Fitting a helical minibinder to a VOC family protein

The binding site on this VOC family protein from Hyphomicrobiales mixes aromatic rings with charged side chains, spread over strands and loops. A binder must cover the nonpolar surface while compensating any polar groups it takes away from water. Here a 66-residue helical minibinder faces that problem. Nothing is tested at the bench: the structures and all effects on binding are model predictions.

Target sequence: MKISRHCLRVENPQELVEFYSGILGMRDFGKPDEPLLGYDGDQCLLELTGGASSPYRSRPDGLYWKIGITVRDLDTAVAYLATRGCAVTAPRQFKDIGYMSHLHDPQGFAIELLQQGFEGRAGAPGDGHPIGGQATLAHITLRVNDINAARDYCENRLQMRLMSVQPVEDYGFCLYFFAWSDEALPEPDLKAVANREWLWARPYALLELQHVFSGHATEPEPGSSAAGFTGFGWIGGDMQAHQYVPLRDLKSLL

Starting binder: SLEEYRRKLRELYAKYGGDDEELRQDFEYLVEHQLEAVPAFVRKHGPPEAAEEFERLYREYKRSLR

Computed backbone of the complex, before any changes:
């Protein structure tokens, strides 16, 4: 089993095809009217559905947070984005979590660019695109209110494995990363910082849950024409069709 | 409003936040991406001379949601 689709309803799918392919170095593995954007056809792909009446507006207390893309060399990626006129934050190390930068796509979805190595440990230059070379569409990030119920849902309902626990307790939150993976962790301690660069280098998507201790995340029922995250897809071994976990099922994490 | 709360948070931190650039960048990350963590952050790591003002701003924001 693997996470195979990161699903968004958008106002202008073609504008996002041009952005993700033309600037972020993704390929389109879909059909002309059903884009599937990503870095590898066997990995998680961004599934774009049209029909939204306006661009997306991120909510800082919403269930859905961001698109995560892991990159080999963040300084090179950010310098390149600057030459393309993109508004992107300067790269910085956030505690012992990762070396990261942020931007929004043209339709208002938040993107986190995360270097696979920590600050000062960019990977060797790859062939091809400054961003897309050895990049992964790596994270679907959700906010949760009841972490025990959310872990139970991911582990027992979805049969996912908890791969990493990353406390930021001084700032009042903790991160939990789930995948369908049987890979051995470098260290058996789920909190081990040594596992984090290894995790960021995985060529597969993770479901990231952020538990804000005093938080009150909400997710109103979107109208049929609202832009936003609509859920994620998965596929198992010899399955021929992707299965979907819709947004309404994920609202149980709140 | 939410954007008004963010704007006021940024103004207050700019006025009193001191010179710890790592904390300032972490504050901006939280205001933009993890807004519900900001009260706990500023209680612990915020400028002590502005602590009461941050609490007053939070109470004002919560009242505006009613």
């Amino acid at each position: 089993m693997k996470i195979s689709r990161h699903c968004l309803r958008v106002e202008n799918p073609q504008e996002l095809v041009e952005f993700y392919s033309g600037i972020l170095g993704m390929r389109d593995f879909g059909k002309p009217d059903e884009p599937l954007l990503g870095y590898d056809g066997d990995q998680c792909l961004l599934e774009l559905t049209g029909g939204a009446s306006s661009p997306y507006r991120s909510r800082p207390d919403g269930l859905y947070w961001k698109i995560g893309i892991t990159v080999r060399d963040l300084d090179t990626a950010v310098a390149y984005l600057a030459t393309r006129g993109c508004a992107v934050t300067a790269p910085r190390q956030f505690k012992d979590i990762g070396y990261m930068s942020h931007l929004h796509d043209p339709q208002g979805f938040a993107i986190e660019l995360l270097q696979q190595g920590f600050e000062g440990r960019a990977g060797a230059p790859g062939d091809g695109h400054p961003i897309g070379g050895q990049a992964t569409l790596a994270h679907i990030t959700l906010r949760v209110n009841d972490i025990n119920a959310a872990r139970d849902y991911c582990e027992n309902r979805l049969q996912m494995r908890l791969m990493s626990v990353q406390p930021v307790e001084d700032y009042g939150f903790c991160l939990y990363f789930f995948a369908w993976s049987d890979e051995a962790l470098p260290e058996p301690d789920l909190k081990a910082v040594a596992n984090r660069e290894w995790l960021w280098a995985r060529p597969y998507a993770l479901l990231e849950l952020q538990h804000v201790f005093s938080g009150h995340a909400t997710e109103p029922e979107p109208g049929s024409s609202a832009a936003g995250f609509t859920g994620f897809g998965w596929i198992g071994g010899d399955m021929q069709a992707h299965q979907y976990v819709p947004l309404r099922d994920l609202k149980s994490l709140l | 409003s939410l954007e008004e709360y963010r704007r006021k948070l940024r103004e207050l931190y700019a006025k009193y936040g001191g010179d710890d650039e790592e904390l300032r960048q972490d504050f901006e990350y939280l205001v933009e991406h993890q807004l519900e963590a900001v009260p706990a952050f500023v209680r612990k790591h915020g400028p002590p001379e502005a602590a009461e003002e941050f609490e007053r701003l939070y109470r004002e924001y919560k009242r505006s949601l009613r």

Initially, D26 on the binder's second helix forms a salt bridge with target R92, while binder Y29, L30 and H33 meet aromatic side chains. From the third helix, L35 rests on target P60 and K44 pairs with target D170. Each candidate changes the binder and is compared with the baseline, the best design so far.

With D26->W + Q34->L, computed binding goes down sharply. The aspartate pairs with target R92 and hydrogen-bonds to target Y171, and the glutamine hydrogen-bonds to target Q210. The candidate cannot be placed reliably on the target. Losing these polar links is a plausible cause, though the two changes cannot be judged separately.

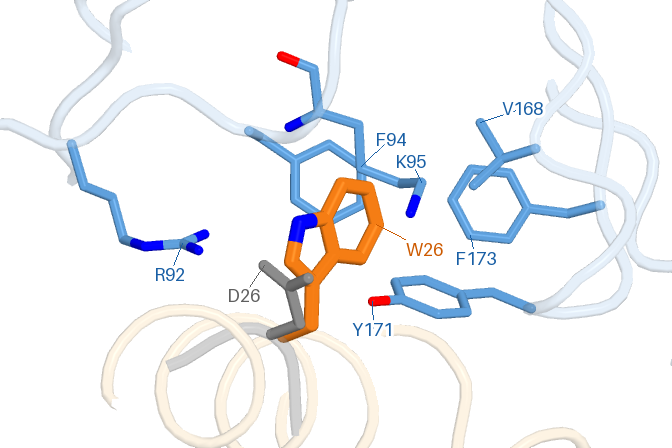
D26->W is overlaid on the earlier pose near target R92, F94 and Y171, with the old side chain gray, the new one orange and target residues blue. Here and below, any dashes link polar atoms that lie close in one sampled model; some don't hold up in repeat predictions, and the text doesn't count them.

L35->G is predicted to be very harmful. Leucine lies against target P60, whereas glycine leaves the binder without a convincing bound position. Removing the side chain probably costs both nonpolar contact and stability in the third helix.

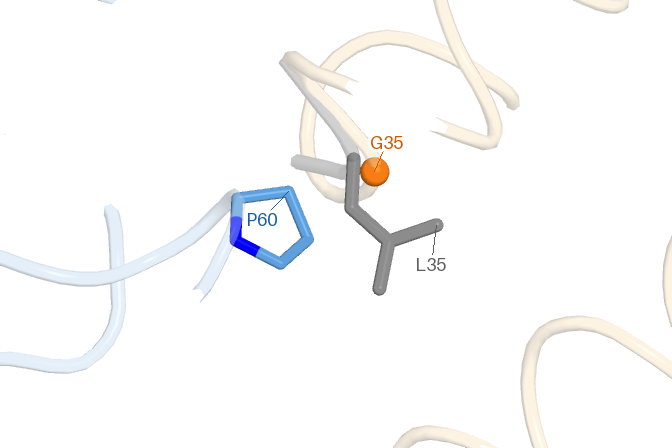
L35->G is shown beside target P60.

E36->L is expected to help. Glutamate contacts only target G215, but leucine also reaches D61, V212, H216 and A217. Elsewhere, binder A37 gains contact with target F173, and binder Y61 hydrogen-bonds to target D61. A nonpolar side chain likely suits the target's valine and avoids placing a negative charge near its aspartate. This candidate becomes the baseline.

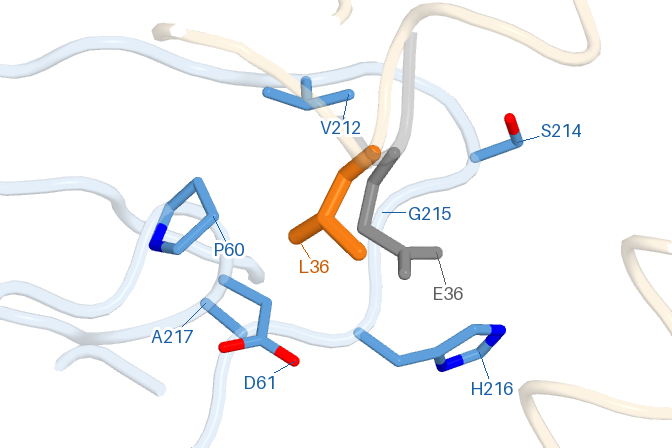
E36->L is shown among target D61, V212, G215, H216 and A217.

Computed binding goes down with L23->V. Leucine only grazes target Y171, and valine makes no lasting contact; binder H45 also loses a hydrogen bond to target D170. Such small differences explain little, although valine's weaker preference for helices may contribute.

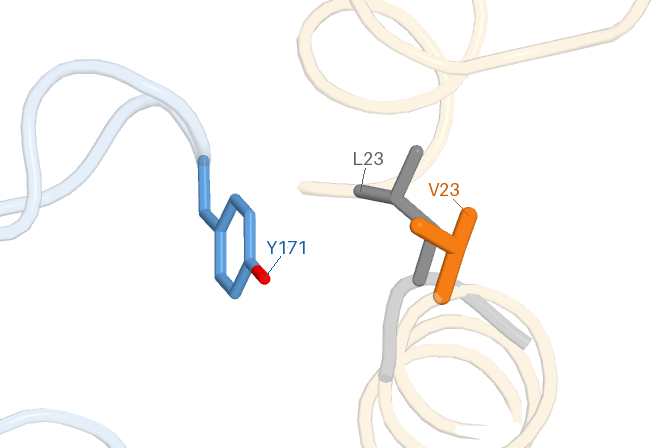
L23->V is shown near target Y171.

L2->A is predicted to be harmless, but brings no gain and is not kept. Alanine touches target P60 as leucine does, suggesting that a large side chain is unnecessary here. The hydrogen bond from binder H45 to target D170 disappears again, so that bond seems dispensable.

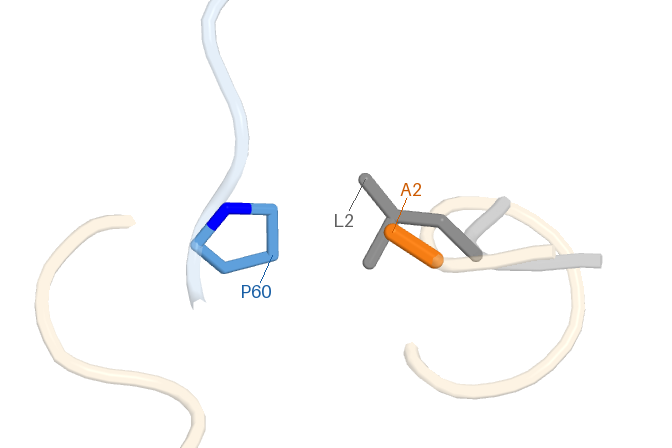
L2->A is shown beside target P60.

E32->P + L36->K is expected to hurt greatly. In the baseline, E32 merely brushes target P60, while L36 covers the patch around target V212. No dependable complex emerges for the candidate. Proline may distort the second helix, and lysine puts a charge in place of nonpolar contact; either could be responsible.

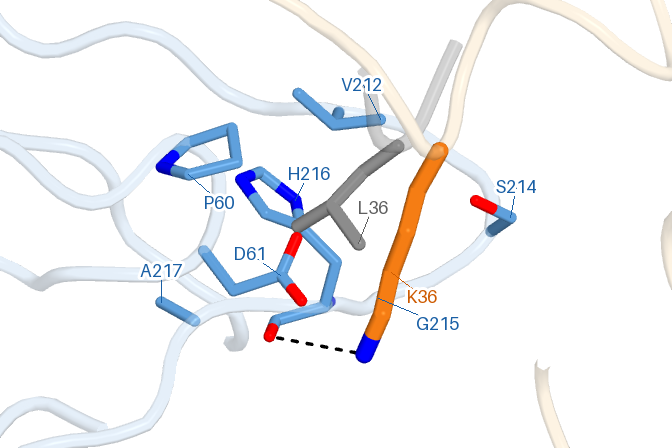
L36->K is shown with target D61, V212 and A217.

With H33->M, computed binding goes down. Histidine lies against target W65 and H102 and makes a backbone hydrogen bond with target R143. Methionine retains only the H102 contact, and neighboring binder residues lose contacts too. The position may prefer a side chain with a polar end.

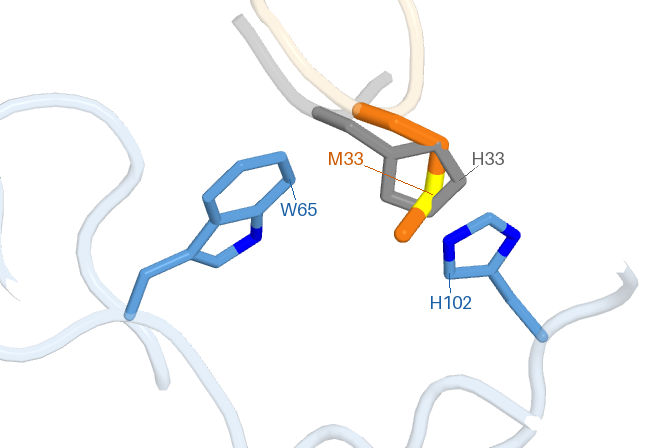
H33->M is shown with target W65 and H102.

K44->Y is predicted to be strongly harmful. Tyrosine still touches target D170 but cannot reproduce lysine's salt bridge, which suggests that the charge matters. Across the interface, binder E22 and Q25 also lose interactions with target R92.

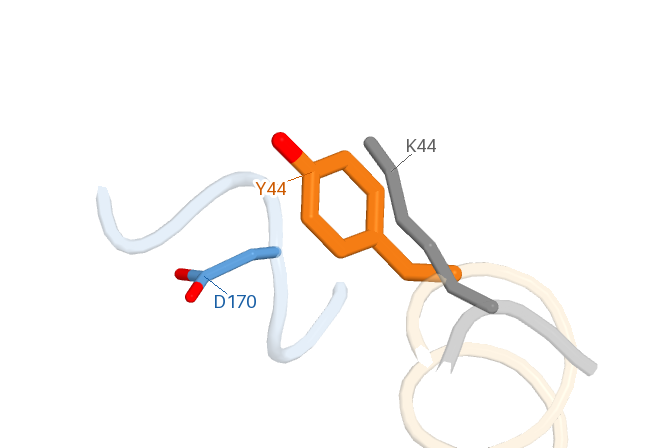
K44->Y is shown beside target D170.

Y29->I + A40->N is expected to hurt. The tyrosine ring rests on target F94 and H102, whereas isoleucine meets target R92 instead. Asparagine turns alanine's marginal contact into packing against target G172 and a hydrogen bond to target S214. The lost aromatic contacts may outweigh that gain, but neither change is tested alone.

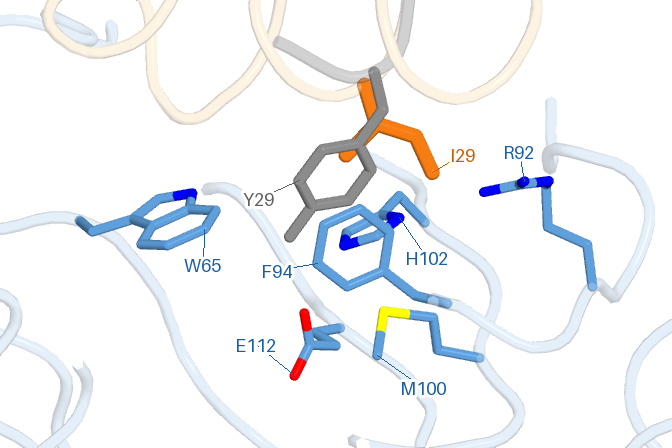
Y29->I is shown among target R92, F94, M100 and H102.

Computed binding goes down steeply with L23->Y + H33->V. Tyrosine finds no stable partner on the target. Valine preserves contact with target W65 and H102, but the backbone hydrogen bond with target R143 is gone, as is the one between binder E22 and target R92. Valine's lack of polarity and poor fit to helices may matter, though the tyrosine could share the blame.

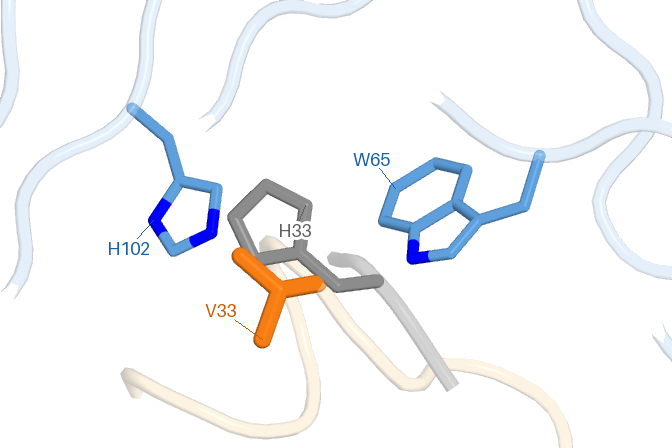
H33->V is shown with target W65 and H102.

L36->I is predicted to be very harmful. Isoleucine still meets target D61, V212 and A217 but loses G215 and H216, and binder E22, L30 and Q34 each give up an interaction. Since leucine and isoleucine are similarly nonpolar isomers, shape is the likely cause: branching next to the backbone may shift how the helix sits.

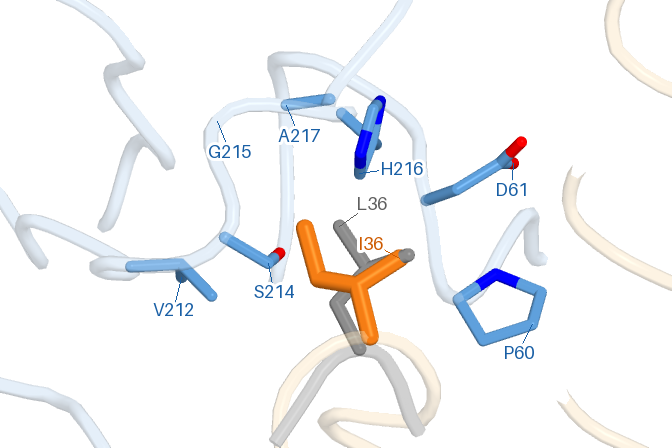
L36->I is shown among target D61, V212, G215, H216 and A217.

With H33->Q, computed binding goes up. Glutamine stays against target H102, and the position's backbone hydrogen bond now involves target W65 in place of R143. Binder L30 and Q34 lose the same contacts as with methionine, so those losses cannot explain the opposite outcomes. A flexible side chain with a polar tip may simply fit better. The change joins L36 in the baseline.

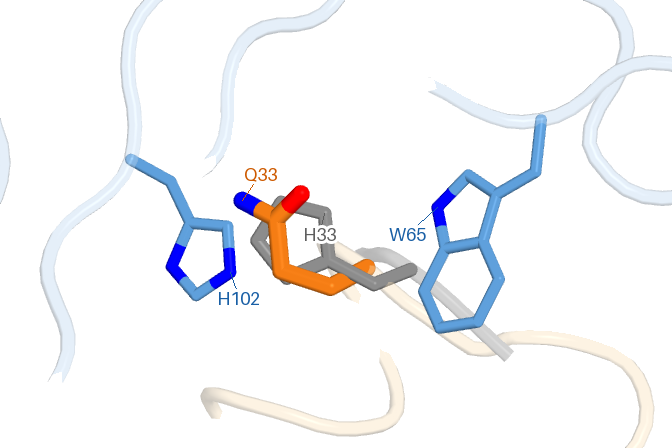
H33->Q is shown with target W65 and H102.

D19->E leaves computed binding essentially unchanged. Neither acid makes persistent contact with the target from this loop, and the charge is conserved. The baseline keeps D19.

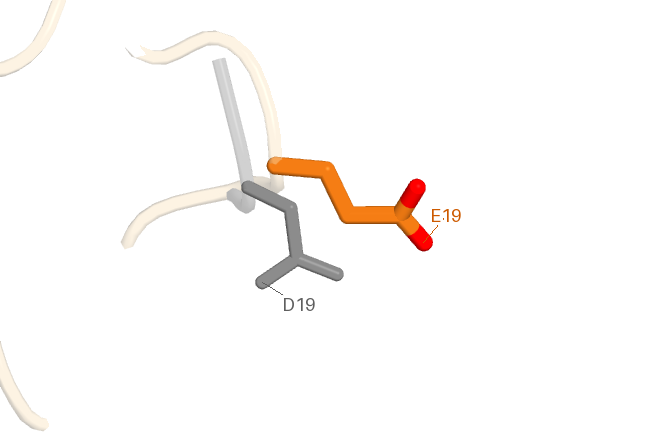
D19->E is shown with no target residue close enough to draw.

Q34->N + G46->L is expected to help. The shorter asparagine keeps glutamine's contact with target W65 and hydrogen bond to target Q210, while leaving target F173. Binder Y29 loses contact with target M100, and position 46 has no steady target partner before or after. The contacts do not explain the gain, and neither change can take sole credit. Both enter the baseline.

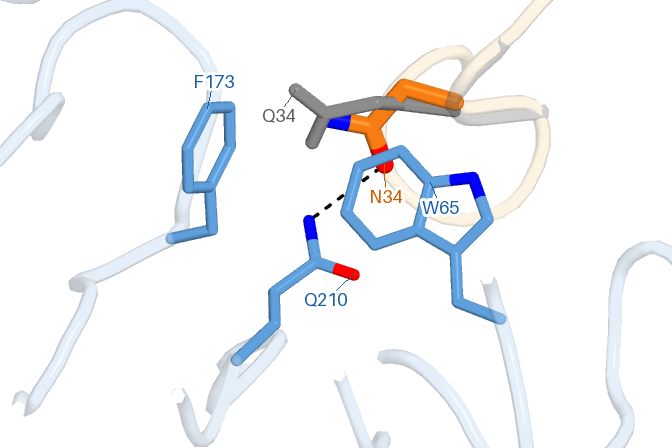
Q34->N is shown with target W65, F173 and Q210.

For E22->K + L35->Y, computed binding goes down sharply. Tyrosine adds target D61 to leucine's contact with P60, but position 22 loses its backbone hydrogen bond with target R92. Despite some gains elsewhere, binder Q25 also loses its hydrogen bond to that arginine, and binder A37 and A40 lose aromatic contacts. Lysine may repel the arginine, or the bulkier tyrosine may displace the third helix. Neither change is kept.

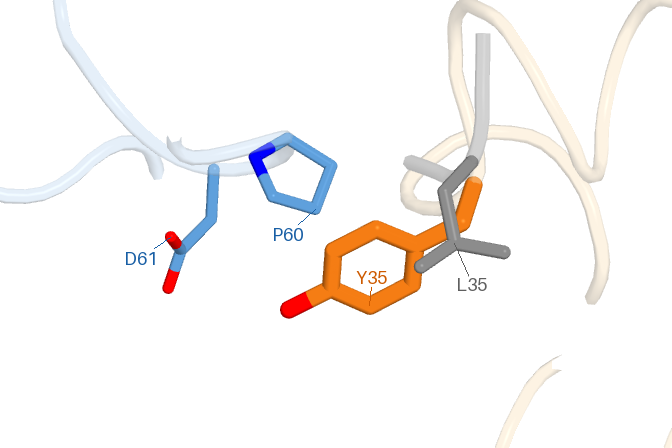
L35->Y is shown beside target P60 and D61.

The best design overall carries H33->Q + Q34->N + E36->L + G46->L. Its predicted binding is far better than that of the starting binder, and its interface is modelled with confidence.

Final binder: SLEEYRRKLRELYAKYGGDDEELRQDFEYLVEQNLLAVPAFVRKHLPPEAAEEFERLYREYKRSLR

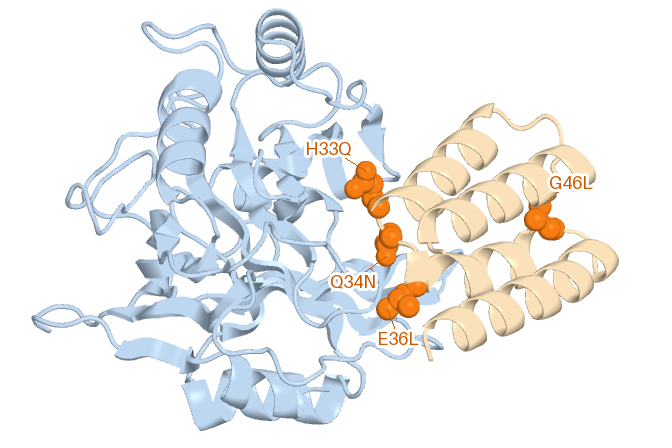
The whole final complex is shown with the target pale blue, the binder pale orange and side chains that differ from the start as orange spheres.

Against this target, the predictions favor a binder that combines nonpolar packing with complementary charges: an acid at binder position 26 for target R92, and a base at 44 for target D170. Binder Y29 supplies a ring against target F94 and H102, while binder L30, F41 and H45 gather around target Y171. The case for D26 and Y29 rests on their contacts and on paired changes.

Where the second helix gives way to the third, the predictions favor glutamine at 33, an amide at 34 that reaches target Q210, leucine at 35 against target P60, and leucine at 36 against target D61 and V212. They argue against glycine at 35, a nonpolar residue at 33, giving up either salt bridge, and replacing leucine at 23 or 36 with a side chain that branches next to the backbone.